Side-chain changes in a nanobody against a helix-turn-helix protein

The target is a DNA-binding helix-turn-helix protein from Bifidobacteriaceae.

Target sequence: MSQIGHADIDENKIERNMFHMELIVPTSSQLGLALKNVLAKANITQDMLATKAGIPRNTLNRKINGGVFRFDELTRISKVCKTPLSKILEQAEKQAALAGKEKSQPC

Starting nanobody, numbered sequentially along the chain: EVQLVESGGGLVQAGGSLRLSCAASGSIFSTSDVGWYRQAPGKQRVVVASISPDGDTDYSNSVKGRFTISRDNAKNTVYLQMNSLKPEDTAVYYCWLEDGDGDDYWGQGTQVTVSS

Here is the predicted structure of the unmutated complex.
């Protein structure tokens, strides 16, 4: 009965490698930071984005700073920035991965 | 569930004024962003004005200085005072509300027609 933990650890390593699963889920703030970067690369201000995407400027500012975006809003932002939605989400995942690395993971 | 009912639209000569009202049902009005969009024939629906729960206002550049948005949380009502109306202001005006979860709600629209 004393060695169950070691077997579980080895099985967890195998399962993680077999699924290749490192689930990185960005927060709303990390998506907002990704959007700021996308806007900078596209040379688009938040005011221009608000106008072209049909979102009030004060509402967009709250959402970029950690609020909730609907999917239809993200597709409109993608079109305005001429940036695929997959690339926007990839940037958000990179922000989340960077935050995870700062949390010291000696394993 | 929120219902939004607009009133106050109509036909007016250029240079005239109209006041739109939108009454909201339910309990989330006072904590929501509210405002007005408009859609001219053949064009996309665009923001006209918005006002936050704290009273922070935002206007499109085409209406700034001519339109004034206000809210009355006790009556669950948002208003749009439209002065110095121009033919290009002709559109269907929609009341809009967005709650803290990002869900939006729309009125059925009221026609505003500005004749030259």
């Amino acid at each position: 009965m004393s060695q169950i933990g070691h077997a579980d650890i080895d099985e967890n390593k195998i399962e993680r490698n077999m699924f290749h699963m490192e689930l990185i889920v960005p927060t709303s703030s990390q998506l907002g930071l990704a959007l700021k970067n996308v806007l900078a690369k596209a040379n688009i201000t938040q005011d221009m984005l608000a106008t072209k995407a049909g979102i009030p400027r004060n509402t967009l500012n709250r959402k970029i700073n950690g609020g909730v975006f609907r999917f239809d809003e993200l597709t409109r932002i993608s079109k305005v920035c001429k940036t695929p939605l997959s690339k926007i989400l990839e940037q958000a995942e990179k922000q989340a991965a960077l935050a995870g690395k700062e949390k010291s993971q000696p394993c | 569930e929120v219902q939004l009912v607009e009133s106050g639209g109509g036909l007016v000569q250029a240079g005239g004024s109209l006041r739109l009202s939108c009454a909201a049902s339910g309990s989330i009005f006072s904590t929501s962003d509210v405002g007005w969009y408009r859609q001219a024939p053949g064009k996309q629906r665009v923001v006209v004005a918005s006002i936050s729960p704290d009273g922070d206002t935002d206007y499109s550049n085409s209406v700034k200085g001519r339109f004034t948005i206000s809210r009355d949380n006790a009556k669950n009502t948002v208003y749009l005072q439209m002065n110095s109306l121009k033919p290009e202001d002709t559109a269907v005006y929609y009341c809009w509300l967005e709650d803290g979860d990002g869900d939006d709600y729309w009125g059925q629209g009221t026609q505003v027609t500005v004749s030259s």

All structures and binding effects described here were computed by a model, and none is an experimental finding.

The first mutant carried D33S in the nanobody's CDR1 and gave a large predicted loss. D33 had formed a hydrogen bond with target T59 and a salt bridge with target R62, both on a helix. With serine, the model could not place the nanobody reliably. Serine is shorter and uncharged, so losing the attraction to arginine was a plausible cause. The starting design remained the baseline.

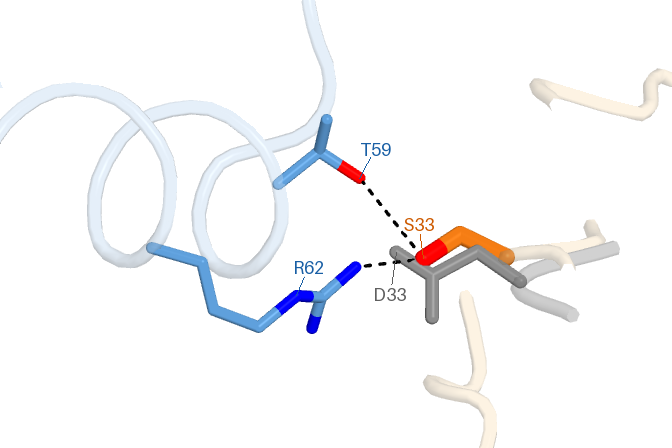
D33S beside target T59 and R62, with the old side chain in gray, the new one in orange and target residues in blue. Only one of the repeated predictions is pictured each time, with dashes for its possible hydrogen bonds; the text counts only contacts that most of the models share.

Combining S52D in CDR2 with D104E in CDR3 made the nanobody more likely to bind, by the model. S52 had only grazed target N58, whereas D52 formed a salt bridge with target R62. The longer E104 preserved the aspartate's packing and salt bridge with target R70, and the nanobody's W96 gained contact with target T59. The added charge pair was an appealing explanation, but neither replacement was tested alone. Both entered the baseline.

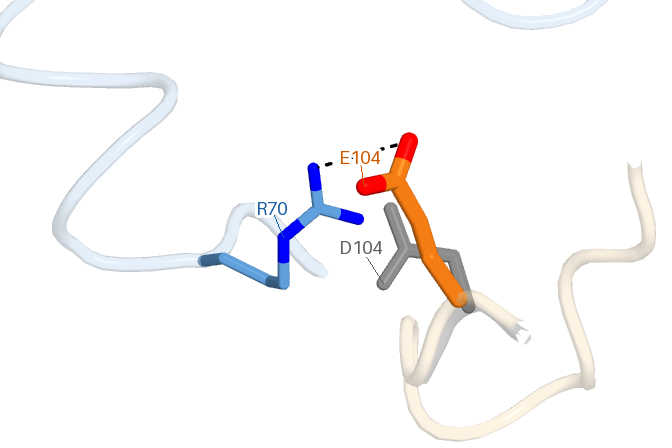
D104E with target R70.

G100L, in CDR3, brought a predicted loss and was dropped. Glycine and leucine alike only brushed target V68, so the added hydrophobic bulk found no real packing partner. The contacts did not explain the decline.

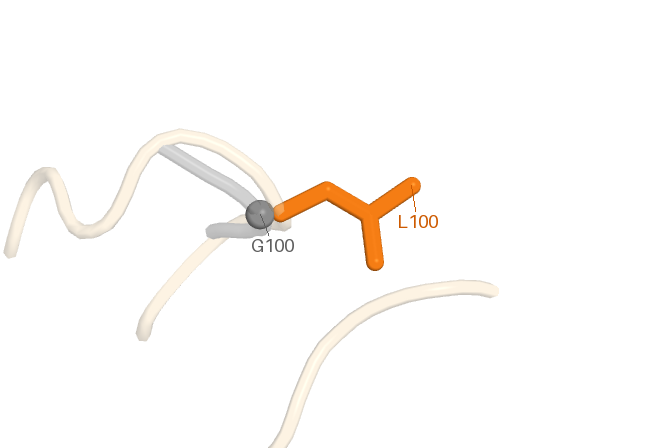
G100L, with no target residue near enough to be drawn.

A mutant with D52E and D58L, both in CDR2, was much less likely to bind, by the model, and had no dependable pose. In the baseline, D52 paired with target R62, while D58 lay against target R57, made a salt bridge with it and hydrogen-bonded to its backbone. Glutamate retained the charge at 52 with a longer reach, but leucine could supply neither polar interaction at 58. That made D58L the stronger suspect, although the effects could not be separated.

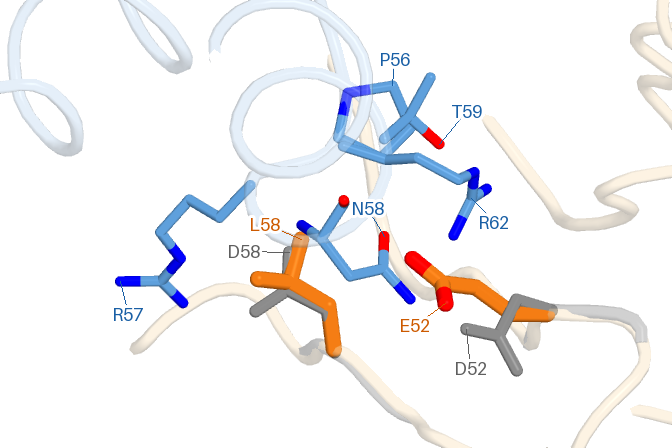
D52E and D58L laid onto the earlier design's pose, with target P56, R57, N58, T59 and R62.

D58W together with G100I also produced a large predicted loss. No reliable complex emerged. Tryptophan can stack against arginine, but it lacks the carboxylate with which D58 had engaged target R57. Isoleucine, meanwhile, added bulk where glycine had scarcely met target V68. Either change could have contributed, and the baseline stood.

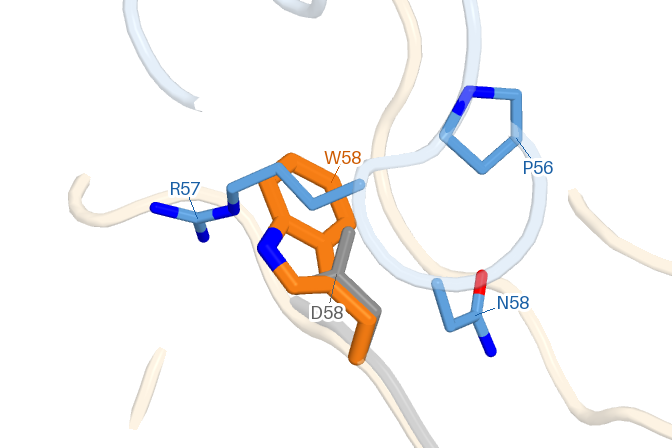
D58W laid onto the earlier design's pose, with target P56, R57 and N58.

Shortening a CDR3 side chain with E98D gave a predicted gain. Like the glutamate, D98 formed salt bridges with target K63 and R70 while lying near the negatively charged target E73. Elsewhere, the nanobody's G102 lost its backbone hydrogen bond to R70, and its E104 came close to the similarly charged target D72. Those shifts did not account for an improvement, though a shorter, less flexible side chain may have held the same charge pairs at a lower cost in motion. The baseline now carried S52D, E98D and D104E.

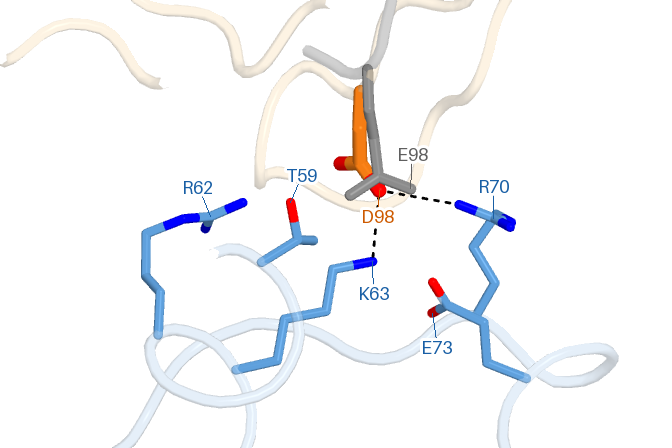
E98D among target T59, R62, K63, R70 and E73.

With G100Y, predicted binding was essentially unchanged. Glycine had lightly touched target R62 and V68; tyrosine only skimmed V68, while the nanobody's D98 picked up a salt bridge with R62. Tolerance of so large a ring suggested that size alone had not caused the earlier result with leucine. The replacement was not kept.

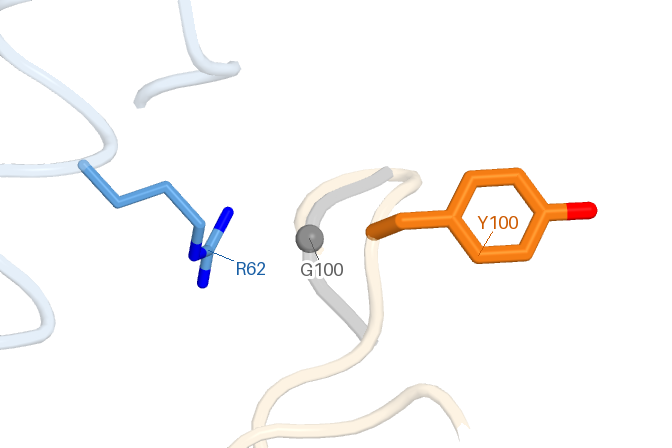
G100Y near target R62.

Reversing a charge with D58R left the nanobody far less likely to bind, by the model, which found no convincing placement. A positive side chain now stood where aspartate had paired with the positive target R57, so attraction presumably became repulsion. This mutant isolated position 58 and, together with the leucine and tryptophan mutants, pointed to a need for the acid there.

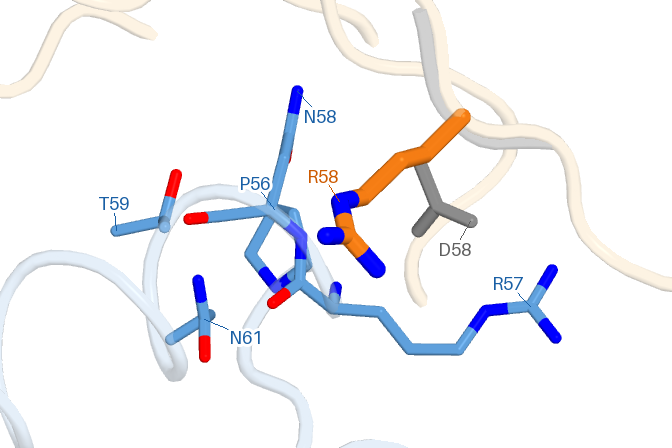
D58R laid onto the earlier design's pose, with target P56, R57, N58, T59 and N61.

D33N, paired with I51L in CDR2, yielded neither a predicted gain nor a loss. The neutral asparagine gave up aspartate's hydrogen bond to target T59 and salt bridge with R62, keeping only faint contact with them. Position 51 remained marginal to target N58, and the nanobody's framework V47 lost its packing with target I55. However, the nanobody's D52 and P53 settled against R62, and D52 formed a salt bridge with it that had not been steady in the latest baseline. D52 may therefore have covered for the missing charge. The baseline was retained.

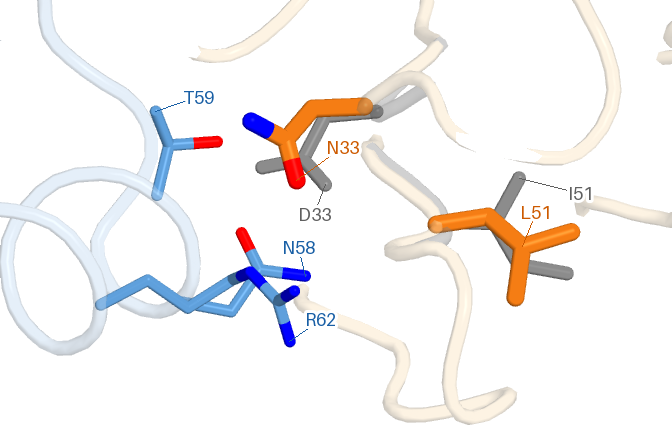
D33N and I51L with target N58, T59 and R62.

Removing the side chain altogether with D33G likewise left the nanobody about as likely to bind, by the model. Glycine lost the polar links to target T59 and R62, but D52 again paired with R62, and the nanobody's S50 gained a backbone hydrogen bond with target N58. D33 thus appeared dispensable in this setting, perhaps because D52 was available, as it had not been in the first mutant. The glycine was not carried forward.

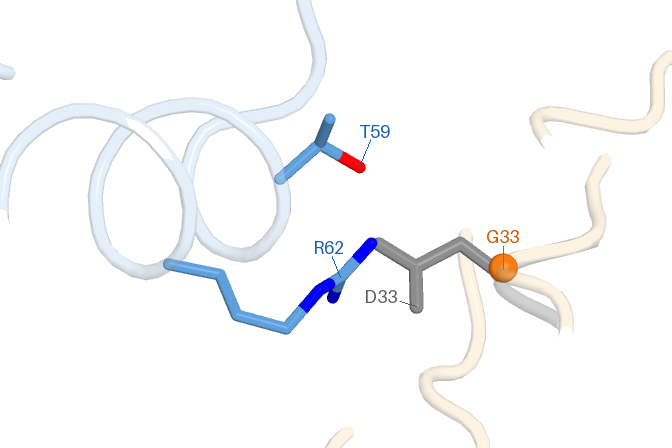
D33G with target T59 and R62.

The CDR3 replacements D99E and G100E made no appreciable predicted difference and were set aside. Position 99 had no lasting target contact with either acid, and E100 lost glycine's slight contact with target R62 and V68. Extra negative charge apparently offered little unless it reached a positive partner.

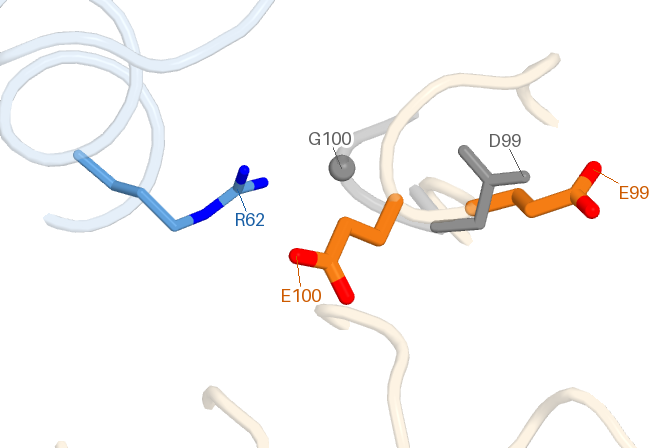
D99E and G100E near target R62.

A large predicted loss followed S50L in CDR2 combined with G102L in CDR3, and the nanobody could no longer be positioned with confidence. S50 had rested against target P56 and hydrogen-bonded to N58, while G102 had lain at the fringe of target V68 and R70. Leucine removed the hydroxyl at 50 and added bulk at both sites. Crowding or the missing hydrogen bond could have been responsible, but neither replacement could be singled out.

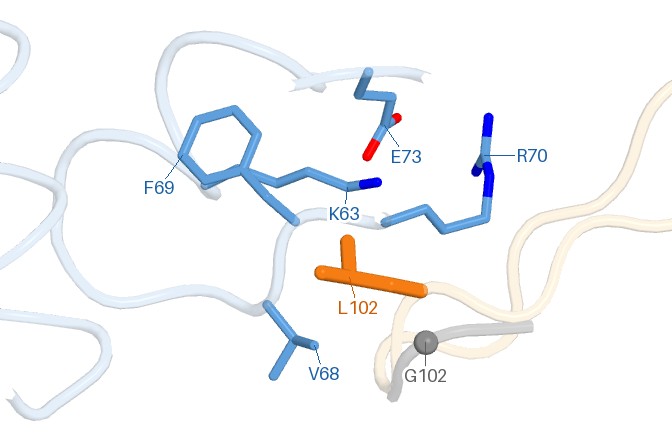
G102L laid onto the earlier design's pose, with target K63, V68, F69, R70 and E73.

The D33T mutant was much less likely to bind, by the model. Threonine made a hydrogen bond to target R62 in place of aspartate's salt bridge and lost the bond to target T59. The nanobody's W96 also lost its packing on T59, possibly because the branched side chain disturbed the local fit. D52 paired with R62 here too, so that pairing alone was not enough to make a replacement at 33 harmless.

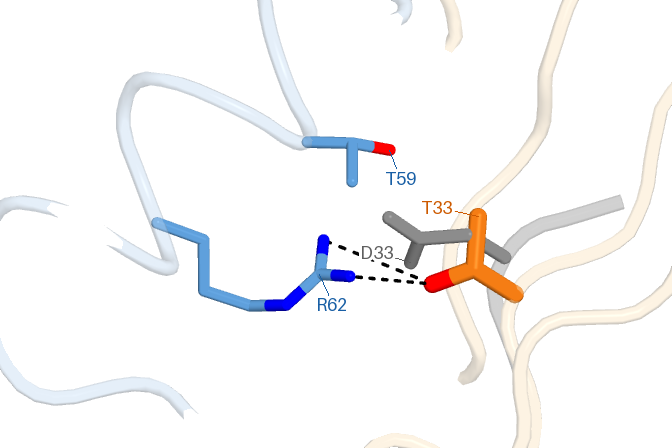
D33T beside target T59 and R62.

W96Y, at the base of CDR3, resulted in a predicted loss. Tryptophan had packed against target P56 and T59, whereas tyrosine kept no consistent contact. The broad indole ring probably covered the proline and threonine in a way the smaller ring could not, and W96 stayed in the baseline.

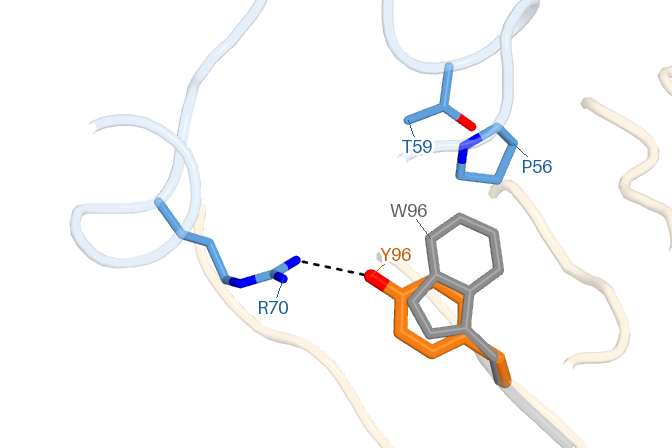
W96Y with target P56, T59 and R70.

For D33Q, the predicted loss was large. Glutamine gave up the salt bridge with target R62, yet it hydrogen-bonded to target N58 and T59 and packed against T59, while D52 took up R62. These reasonable-looking contacts did not explain the result. Lost charge was an incomplete answer too, since the glycine and asparagine mutants had held their ground.

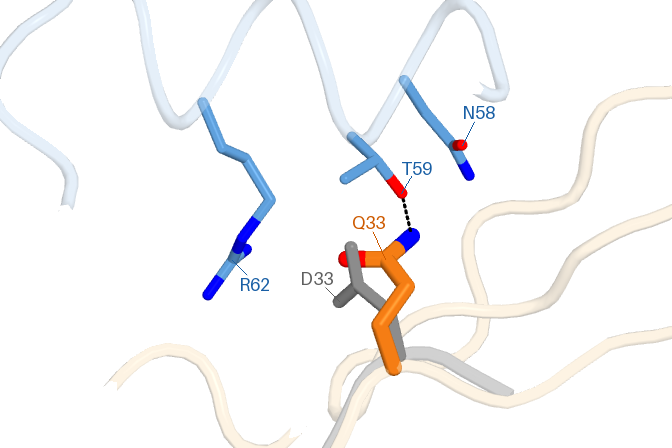
D33Q with target N58, T59 and R62.

Joining D33S with D58Q made binding far less likely, by the model, and left no trustworthy pose. The replacements removed the acids that had paired with target R62 and R57, respectively. Glutamine can hydrogen-bond but cannot form a salt bridge, so the result fitted the other changes at 58. Serine at 33 had already been costly in the starting design, however, and could have contributed as well.

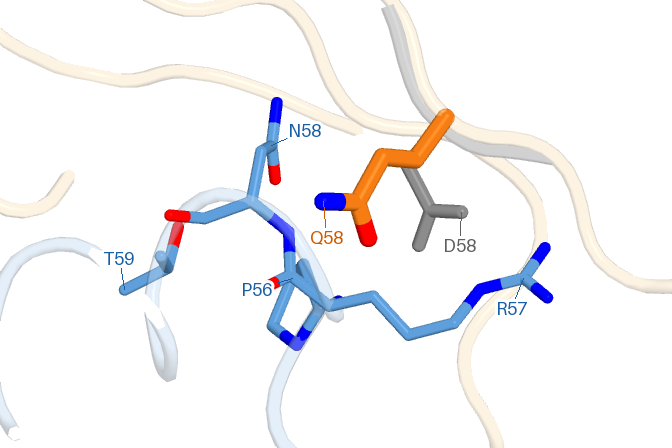
D58Q laid onto the earlier design's pose, with target P56, R57, N58 and T59.

The best design overall was the baseline carrying S52D, E98D and D104E. It showed a large predicted gain over the start, with moderate confidence in its modelled interface.

Final nanobody: EVQLVESGGGLVQAGGSLRLSCAASGSIFSTSDVGWYRQAPGKQRVVVASIDPDGDTDYSNSVKGRFTISRDNAKNTVYLQMNSLKPEDTAVYYCWLDDGDGDEYWGQGTQVTVSS

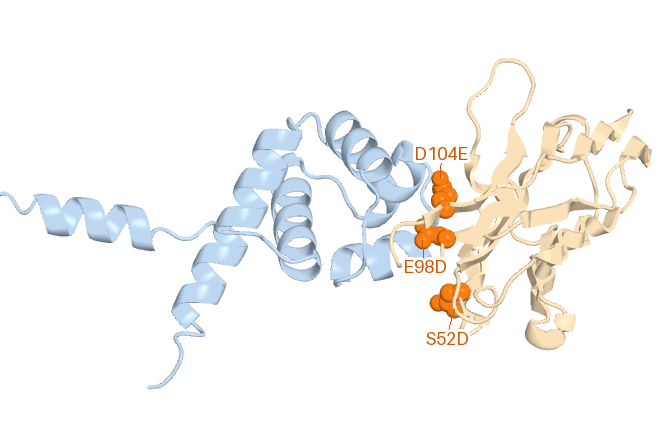
The whole final complex, with the target in pale blue, the nanobody in pale orange and the side chains that differ from the start as orange spheres.

For this target, the predictions favor well-placed acids facing its basic residues: binder D58 against target R57, D33 against T59 and R62, D98 against K63 and R70, and E104 against R70. Aspartate was preferred to glutamate at 98. D52 and E104 were supported only as a pair, and D52's link to R62 was not steady in the final design.

Alongside these charges, the predictions favor tryptophan at binder position 96 over target P56 and T59, and are consistent with a small polar residue at 50 beside P56 and N58. Other binder contacts persisted but were never varied: framework V47 packed against the target's G54, I55 and P56 loop, Y37 bonded to the G54 backbone, and the backbones of D56 and Y59 bonded to target N58 and R57, respectively.

The changes to avoid, by the model, are replacing the acid at binder position 58, shrinking W96 to tyrosine, placing leucine at 100 or at 50 and 102 together, and putting serine, threonine or glutamine at 33. Glycine at 33 was tolerated with D52 present, as was asparagine alongside I51L, but neither offered a predicted gain.